The target was the PpiC domain of the foldase protein PrsA 2 from Bacillus anthracis: KPEIKASHILVSDENEAKEIKKKLDTGASFEELAKQESQDLLSKEKGGDLGYFHSGAMTPEFETAAYKLKIGQISDPVQSPNGYHIIKLTG

The starting binder was a nanobody, numbered sequentially along its chain: QWQLVESGGGLVQAGGSLRLSCTASGFTFSSYNMGWYRQTAGNEREWVAWIFSDGRTNYADSVKGRFTISRDNAKNTVYLQMNSLKPEDTAVYYCAASKRYSLALGTRLYWGQGTPVTVSS

This is the structural model for those sequences.
């Protein structure tokens, strides 16, 4: 599988993740919501940016969701051991 | 050379219980996060339960309240107690290990061979 670039917003509550997705679907800035809401301290201040990664670098559930997206597309909430991710494919 | 070996799978009626075990060798078990994934034919592996090296646990919503993950560091073993089983729980269950799985990013997962579980109605 090719390398991809993605951003995410990580929250602990499913309803919070759904609310964030709803805001994004109505035009809110992904990067600003990541700075405001994300619990992933490593990517939060970068607007959720995770950089490029190749298959095998992330958990199965994260990669499955990310590889299904088109560039610019934002996922529905994705559950992982760390909480709920909203994922945006950026490259 | 490290290994993860699952056991305890089998056939069980709906409403029943099974306890899965995964015994690890070849690494310092107490420093690793451990967990369970499951897979049905034609689908991707699905996260089920996770237990961190510090003892914290987390569960997929579909199994909360029915499944309990635990670890015994003296025996290098992680357990999955599965209660109130449903036909939808039918899958091959895989043990997984990672040293740095606290953020689920940038971390290699190590996998066992899998143990099949069938829940009949």
């Amino acid at each position: 599988k090719p390398e991809i670039k993605a951003s995410h917003i990580l929250v602990s509550d499913e309803n919070e993740a759904k609310e964030i997705k709803k805001k994004l679907d109505t035009g809110a800035s992904f990067e600003e919501l990541a700075k405001q809401e994300s619990q992933d301290l490593l990517s939060k201040e970068k607007g959720g940016d995770l950089g490029y990664f190749h298959s095998g670098a992330m958990t199965p559930e994260f990669e499955t969701a990310a590889y299904k997206l088109k560039i610019g597309q934002i996922s529905d909430p994705v559950q992982s051991p760390n909480g709920y991710h909203i994922i945006k494919l950026t490259g | 050379q490290w290994q993860l070996v699952e056991s305890g799978g089998g056939l069980v009626q709906a409403g029943g219980s099974l306890r899965l075990s995964c015994t690890a060798s070849g690494f310092t078990f107490s420093s690793y996060n451990m967990g369970w994934y499951r897979q049905t034919a034609g689908n991707e592996r699905e996260w089920v339960a996770w237990i961190f090296s510090d003892g914290r646990t987390n569960y997929a919503d579909s199994v909360k309240g029915r499944f309990t993950i635990s670890r015994d560091n003296a025996k290098n073993t992680v357990y999955l107690q599965m209660n109130s089983l449903k036909p939808e729980d039918t899958a091959v269950y895989y043990c997984a290990a990672s040293k740095r799985y606290s953020l689920a990013l940038g971390t290699r997962l190590y996998w066992g061979q899998g143990t099949p579980v069938t829940v009949s109605s």

All structures and binding effects were computed predictions, not measurements.

The first mutant changed T to F at binder position 107, in CDR3. With this replacement included, the binder was predicted to track the parent sequence closely. Both residues made a backbone-to-backbone hydrogen bond with target A57, and new packing by binder L103 and A104 brought no net benefit. T107 stayed.

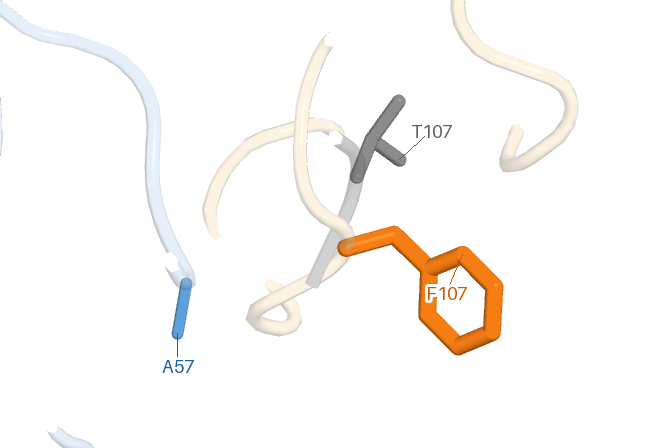
T to F at position 107 beside target A57, with the old side chain gray, the new one orange and target residues blue. In every panel, a dashed line is a polar contact in that particular model; the text follows the consensus of the predictions, so the two can differ.

When S to V at position 98 and G to R at position 106 were introduced into CDR3, predicted binding weakened. S98 had lacked a stable contact, and G106 had only grazed target A57 and M58. The mutant could not be placed reliably, so neither replacement could be singled out, and both were dropped.

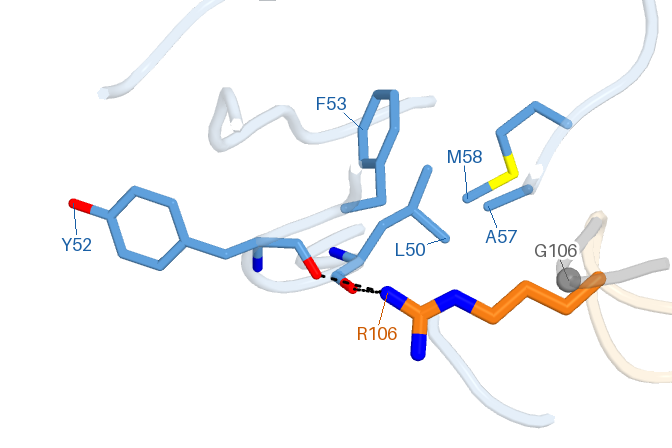
G to R at position 106, with target L50, Y52, F53, A57 and M58.

Changing N to Y at position 58, in CDR2, sent predicted binding sharply down. N58 had hydrogen-bonded to the backbone of target P81, whereas the mutant gave no dependable model of the complex. The bulkier tyrosine probably could not reproduce that bond, and asparagine was retained.

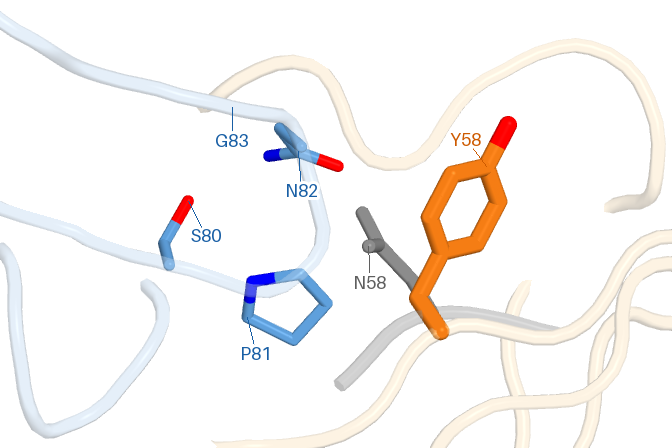
N to Y at position 58, with target S80, P81, N82 and G83.

With L to F at position 103, in CDR3, the models suggested that binding would be essentially untouched. Leucine had brushed target D40 and L42, while phenylalanine lay against T59, P81 and N82. Binder E44 also gained a salt bridge to target K1. The added contacts did not translate into an advantage, and the parent sequence stood.

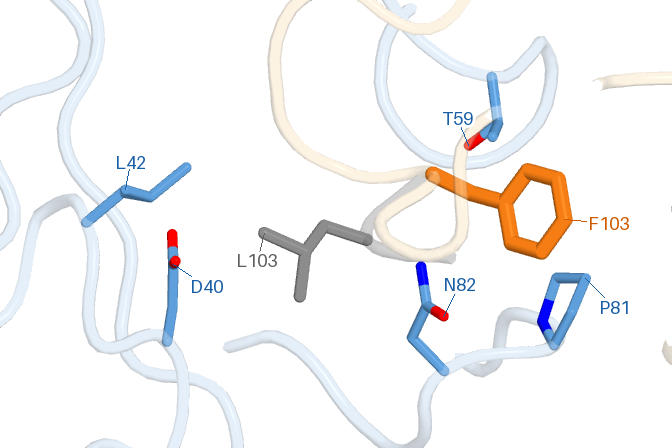
L to F at position 103, with target D40, L42, T59, P81 and N82.

The mutant combining L to T at position 103 with G to M at position 106 was predicted to be slightly better able to bind. T103 grazed target H85 instead of D40 and L42, and M106 skimmed target A57, much as glycine had. These faint contacts did not explain the gain. The pair became part of the parent sequence.

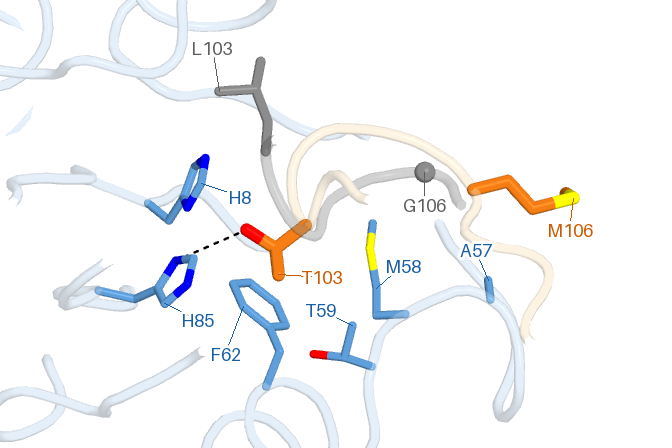
L to T at position 103 and G to M at position 106, with the old binder overlaid on the new pose near target A57, M58 and H85.

With A to Y at position 104 included in CDR3, the binder was expected to match the parent sequence. Alanine had lightly touched target H8, L50 and M58. Tyrosine rested on target L10, D40 and N82, hydrogen-bonding to D40 and, through its backbone, to N82. Its neighbors gained packing, but binder E44 and Y101 lost some, perhaps offsetting this. Tyrosine was not kept.

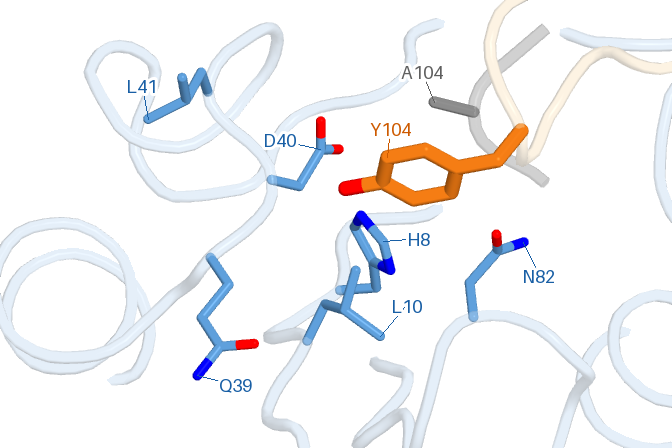
A to Y at position 104, with the old binder overlaid on the new pose near target L10, D40 and N82.

When L to P at position 105 was introduced into CDR3, predicted binding improved slightly. Leucine had hardly reached target A57 and M58. Proline nestled among target H8, L50, M58, F62 and H85 and formed a main-chain hydrogen bond with T59, although binder Y101 lost its packing against target N82. The compact, rigid ring plausibly suited this largely hydrophobic pocket, and it was carried forward.

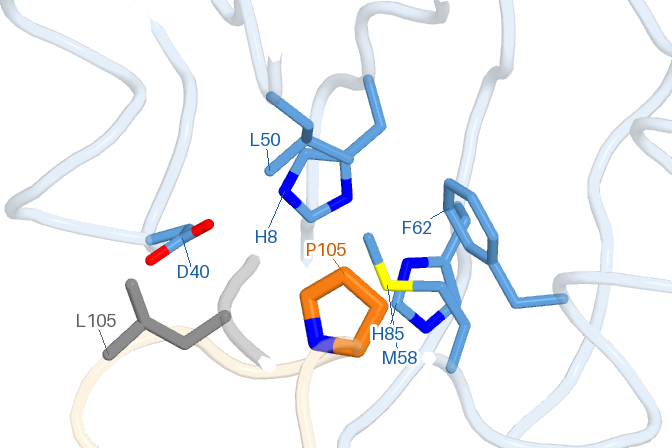
L to P at position 105, with the old binder overlaid on the new pose near target H8, L50, M58, F62 and H85.

Changing F to Y at position 52, in CDR2, together with P to L at position 105 drove predicted binding far down. F52 had only skirted target P81 and N82, whereas P105 had occupied the pocket. No reliable binding arrangement emerged. Losing proline was a plausible cause, but the tyrosine could also have contributed. Both were discarded.

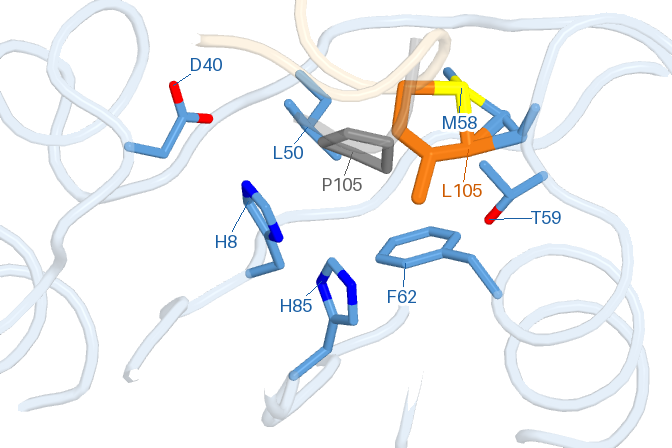
P to L at position 105, with target H8, L50, M58, T59, F62 and H85.

With S to P at position 102, in CDR3, binding would probably be unaffected, according to the models. Serine had made no consistent contact, while proline leaned on target N82. Binder Y101 gained contacts with target T59, P81 and N82, but binder P105 lost its packing against target H85. These shifts may have balanced out, and serine stayed.

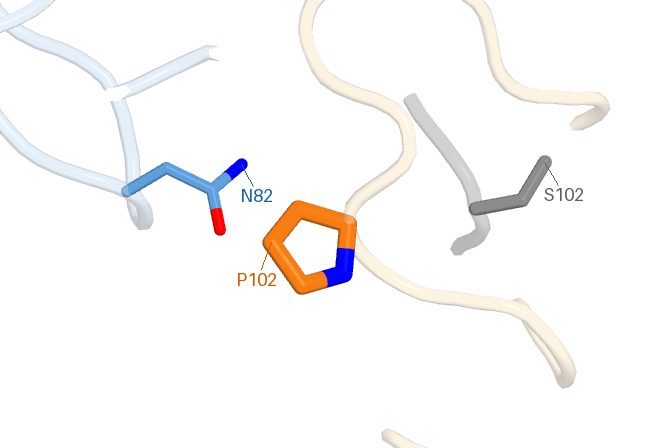
S to P at position 102, with the old binder overlaid on the new pose near target N82.

The mutant with W to Y at position 50, in CDR2, was predicted to be less able to bind. Both aromatic side chains lay against target P81, so the contacts offered no explanation. Tryptophan was retained.

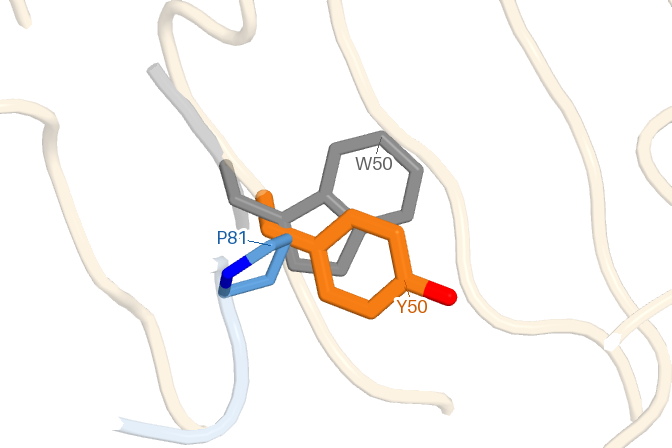
W to Y at position 50, beside target P81.

With A to G at position 104 included, the binder was predicted to outbind the parent sequence. Alanine had packed against target N82 and hydrogen-bonded to it through its backbone. Glycine only brushed target T59 and N82, and the backbone of binder T103 took over the bond. Binder L109 lost its packing against target P60. Glycine's wider range of backbone angles may have eased the turn beside proline, and it joined the parent sequence.

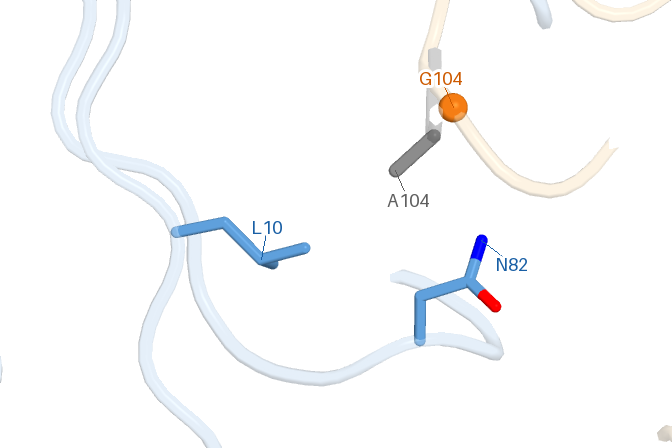
A to G at position 104, with target L10 and N82.

When P to G at position 105 and M to L at position 106 were introduced, predicted binding weakened. G105 left the pocket and merely grazed target T59 and N82. Where M106 had rested on target M58, L106 met H8, F62 and H85. Other contacts shifted too, and binder Y59 lost its hydrogen bond to target Q79. Partly refilling the pocket apparently did not compensate, and the pair was dropped.

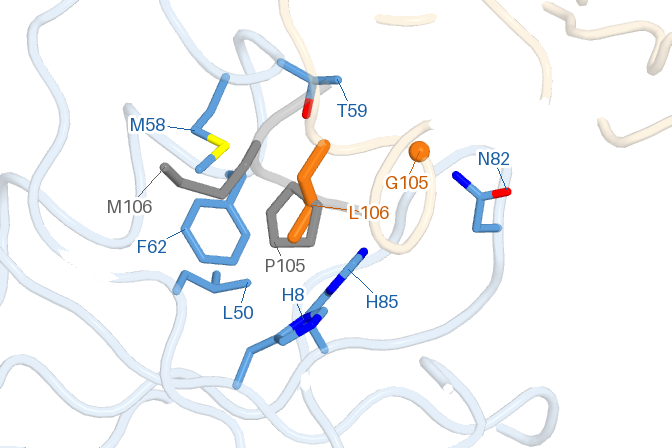
P to G at position 105 and M to L at position 106, with the old binder overlaid on the new pose near target H8, M58, F62 and H85.

Changing T to M at position 103 and M to R at position 106 sent predicted binding up. M103 kept the backbone hydrogen bond to target N82 and added packing against L10, Q39 and D40. R106 preserved contact with target M58 and hydrogen-bonded to the backbone of L50. Long, flexible side chains seemed to suit the pocket's edges, though neither could be credited alone. Both entered the parent sequence. Arginine had fared differently alongside V98 in the starting loop, suggesting that context mattered.

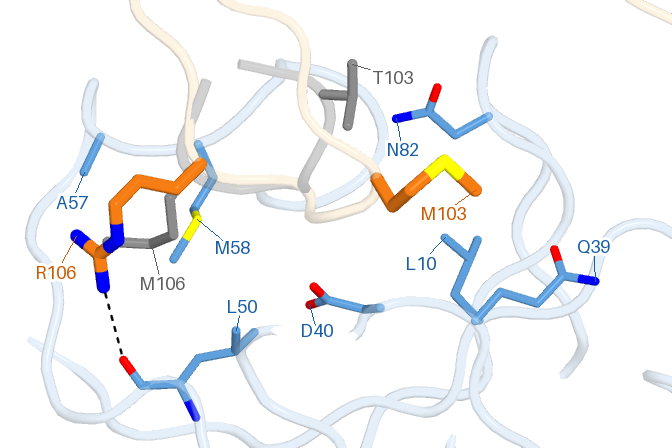
T to M at position 103 and M to R at position 106, with target L10, Q39, D40, L50, M58 and N82.

With G to A at position 104 and P to L at position 105, the models indicated that binding would be severely compromised. A104 packed against target N82, which glycine had only brushed, and hydrogen-bonded to it. Binder M103 lost its own bond there and traded target L10 for L42. L105 kept proline's contacts except target H85. So large a loss from modest contact changes suggested that the glycine-proline pair mattered for loop shape, and it was retained.

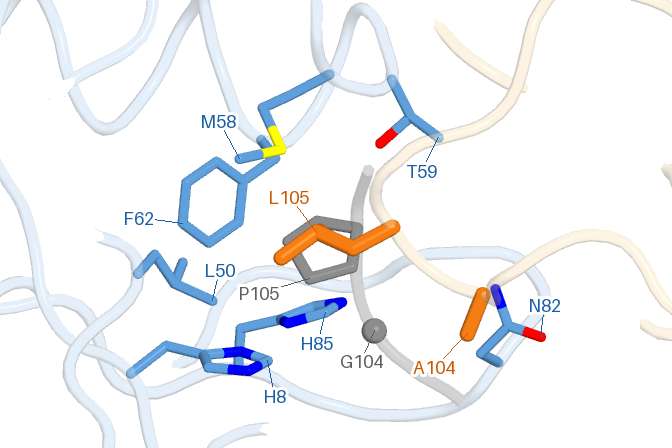
G to A at position 104 and P to L at position 105, with target H8, L50, M58, F62, N82 and H85.

The mutant with W to V at position 50 was predicted to be about as able to bind as the parent sequence. Valine still met target P81. Binder D61, G104 and T107 gained contacts, while binder E44 lost its salt bridge to target K1. Since tyrosine had fared worse, size alone did not explain this position. Tryptophan stayed.

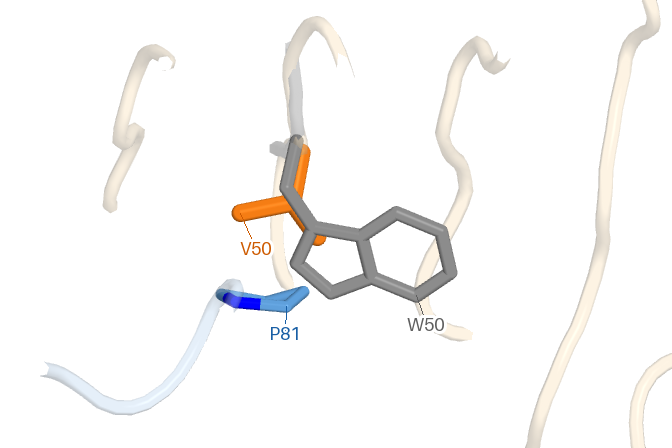
W to V at position 50, beside target P81.

With T to Y at position 107 included, the binder was expected to underperform the parent sequence. Tyrosine packed against target T59 and N82 and hydrogen-bonded to N82, but the main-chain bond with target A57 disappeared. Phenylalanine, in an earlier background, had kept that bond at no cost, so its loss was a likelier cause than bulk alone. Threonine was retained.

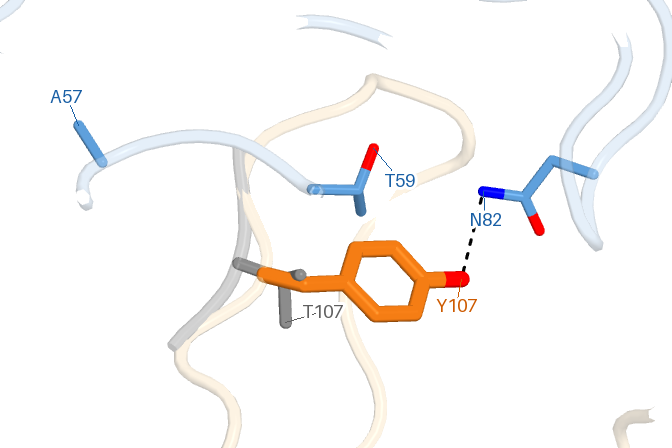
T to Y at position 107, with target A57, T59 and N82.

The best design carried L to M at position 103, A to G at position 104, L to P at position 105 and G to R at position 106. Its interface was modelled with confidence, and it was predicted to bind far better than the start: QWQLVESGGGLVQAGGSLRLSCTASGFTFSSYNMGWYRQTAGNEREWVAWIFSDGRTNYADSVKGRFTISRDNAKNTVYLQMNSLKPEDTAVYYCAASKRYSMGPRTRLYWGQGTPVTVSS

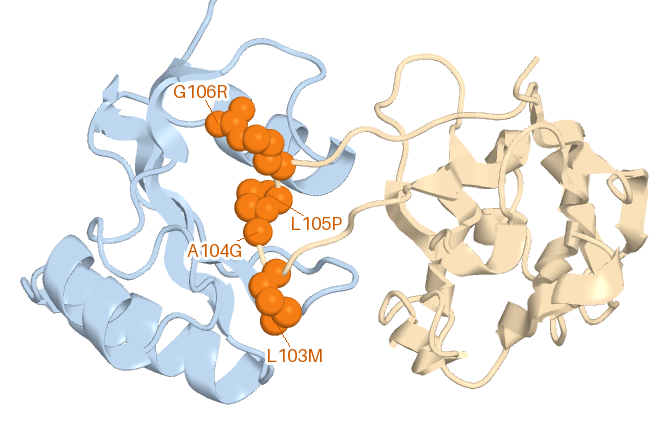
The final complex, with the target pale blue, the binder pale orange and side chains that differ from the start as orange spheres.

Overall, the predictions favored proline at binder position 105, seated among target H8, L50, M58, F62 and H85 and preceded by glycine. They favored flanking this pair with long side chains, introduced together: methionine at 103 against target L10, Q39 and D40, and arginine at 106 reaching the backbone of target L50. They also favored preserving the hydrogen bonds from binder N58 and T107 to the backbone of target P81 and A57, respectively, and keeping tryptophan or valine at position 50.

Framework contacts, untested by replacement, completed the interface: binder Y37 and W111 lay on target P60, binder W47 covered target Q79 to P81, binder Y59 and D61 hydrogen-bonded to target Q79, and binder E44 paired with target K1. The predictions argued against tyrosine at binder positions 50, 58 and 107, against combinations that removed P105, and against assuming that more contacts meant a better design.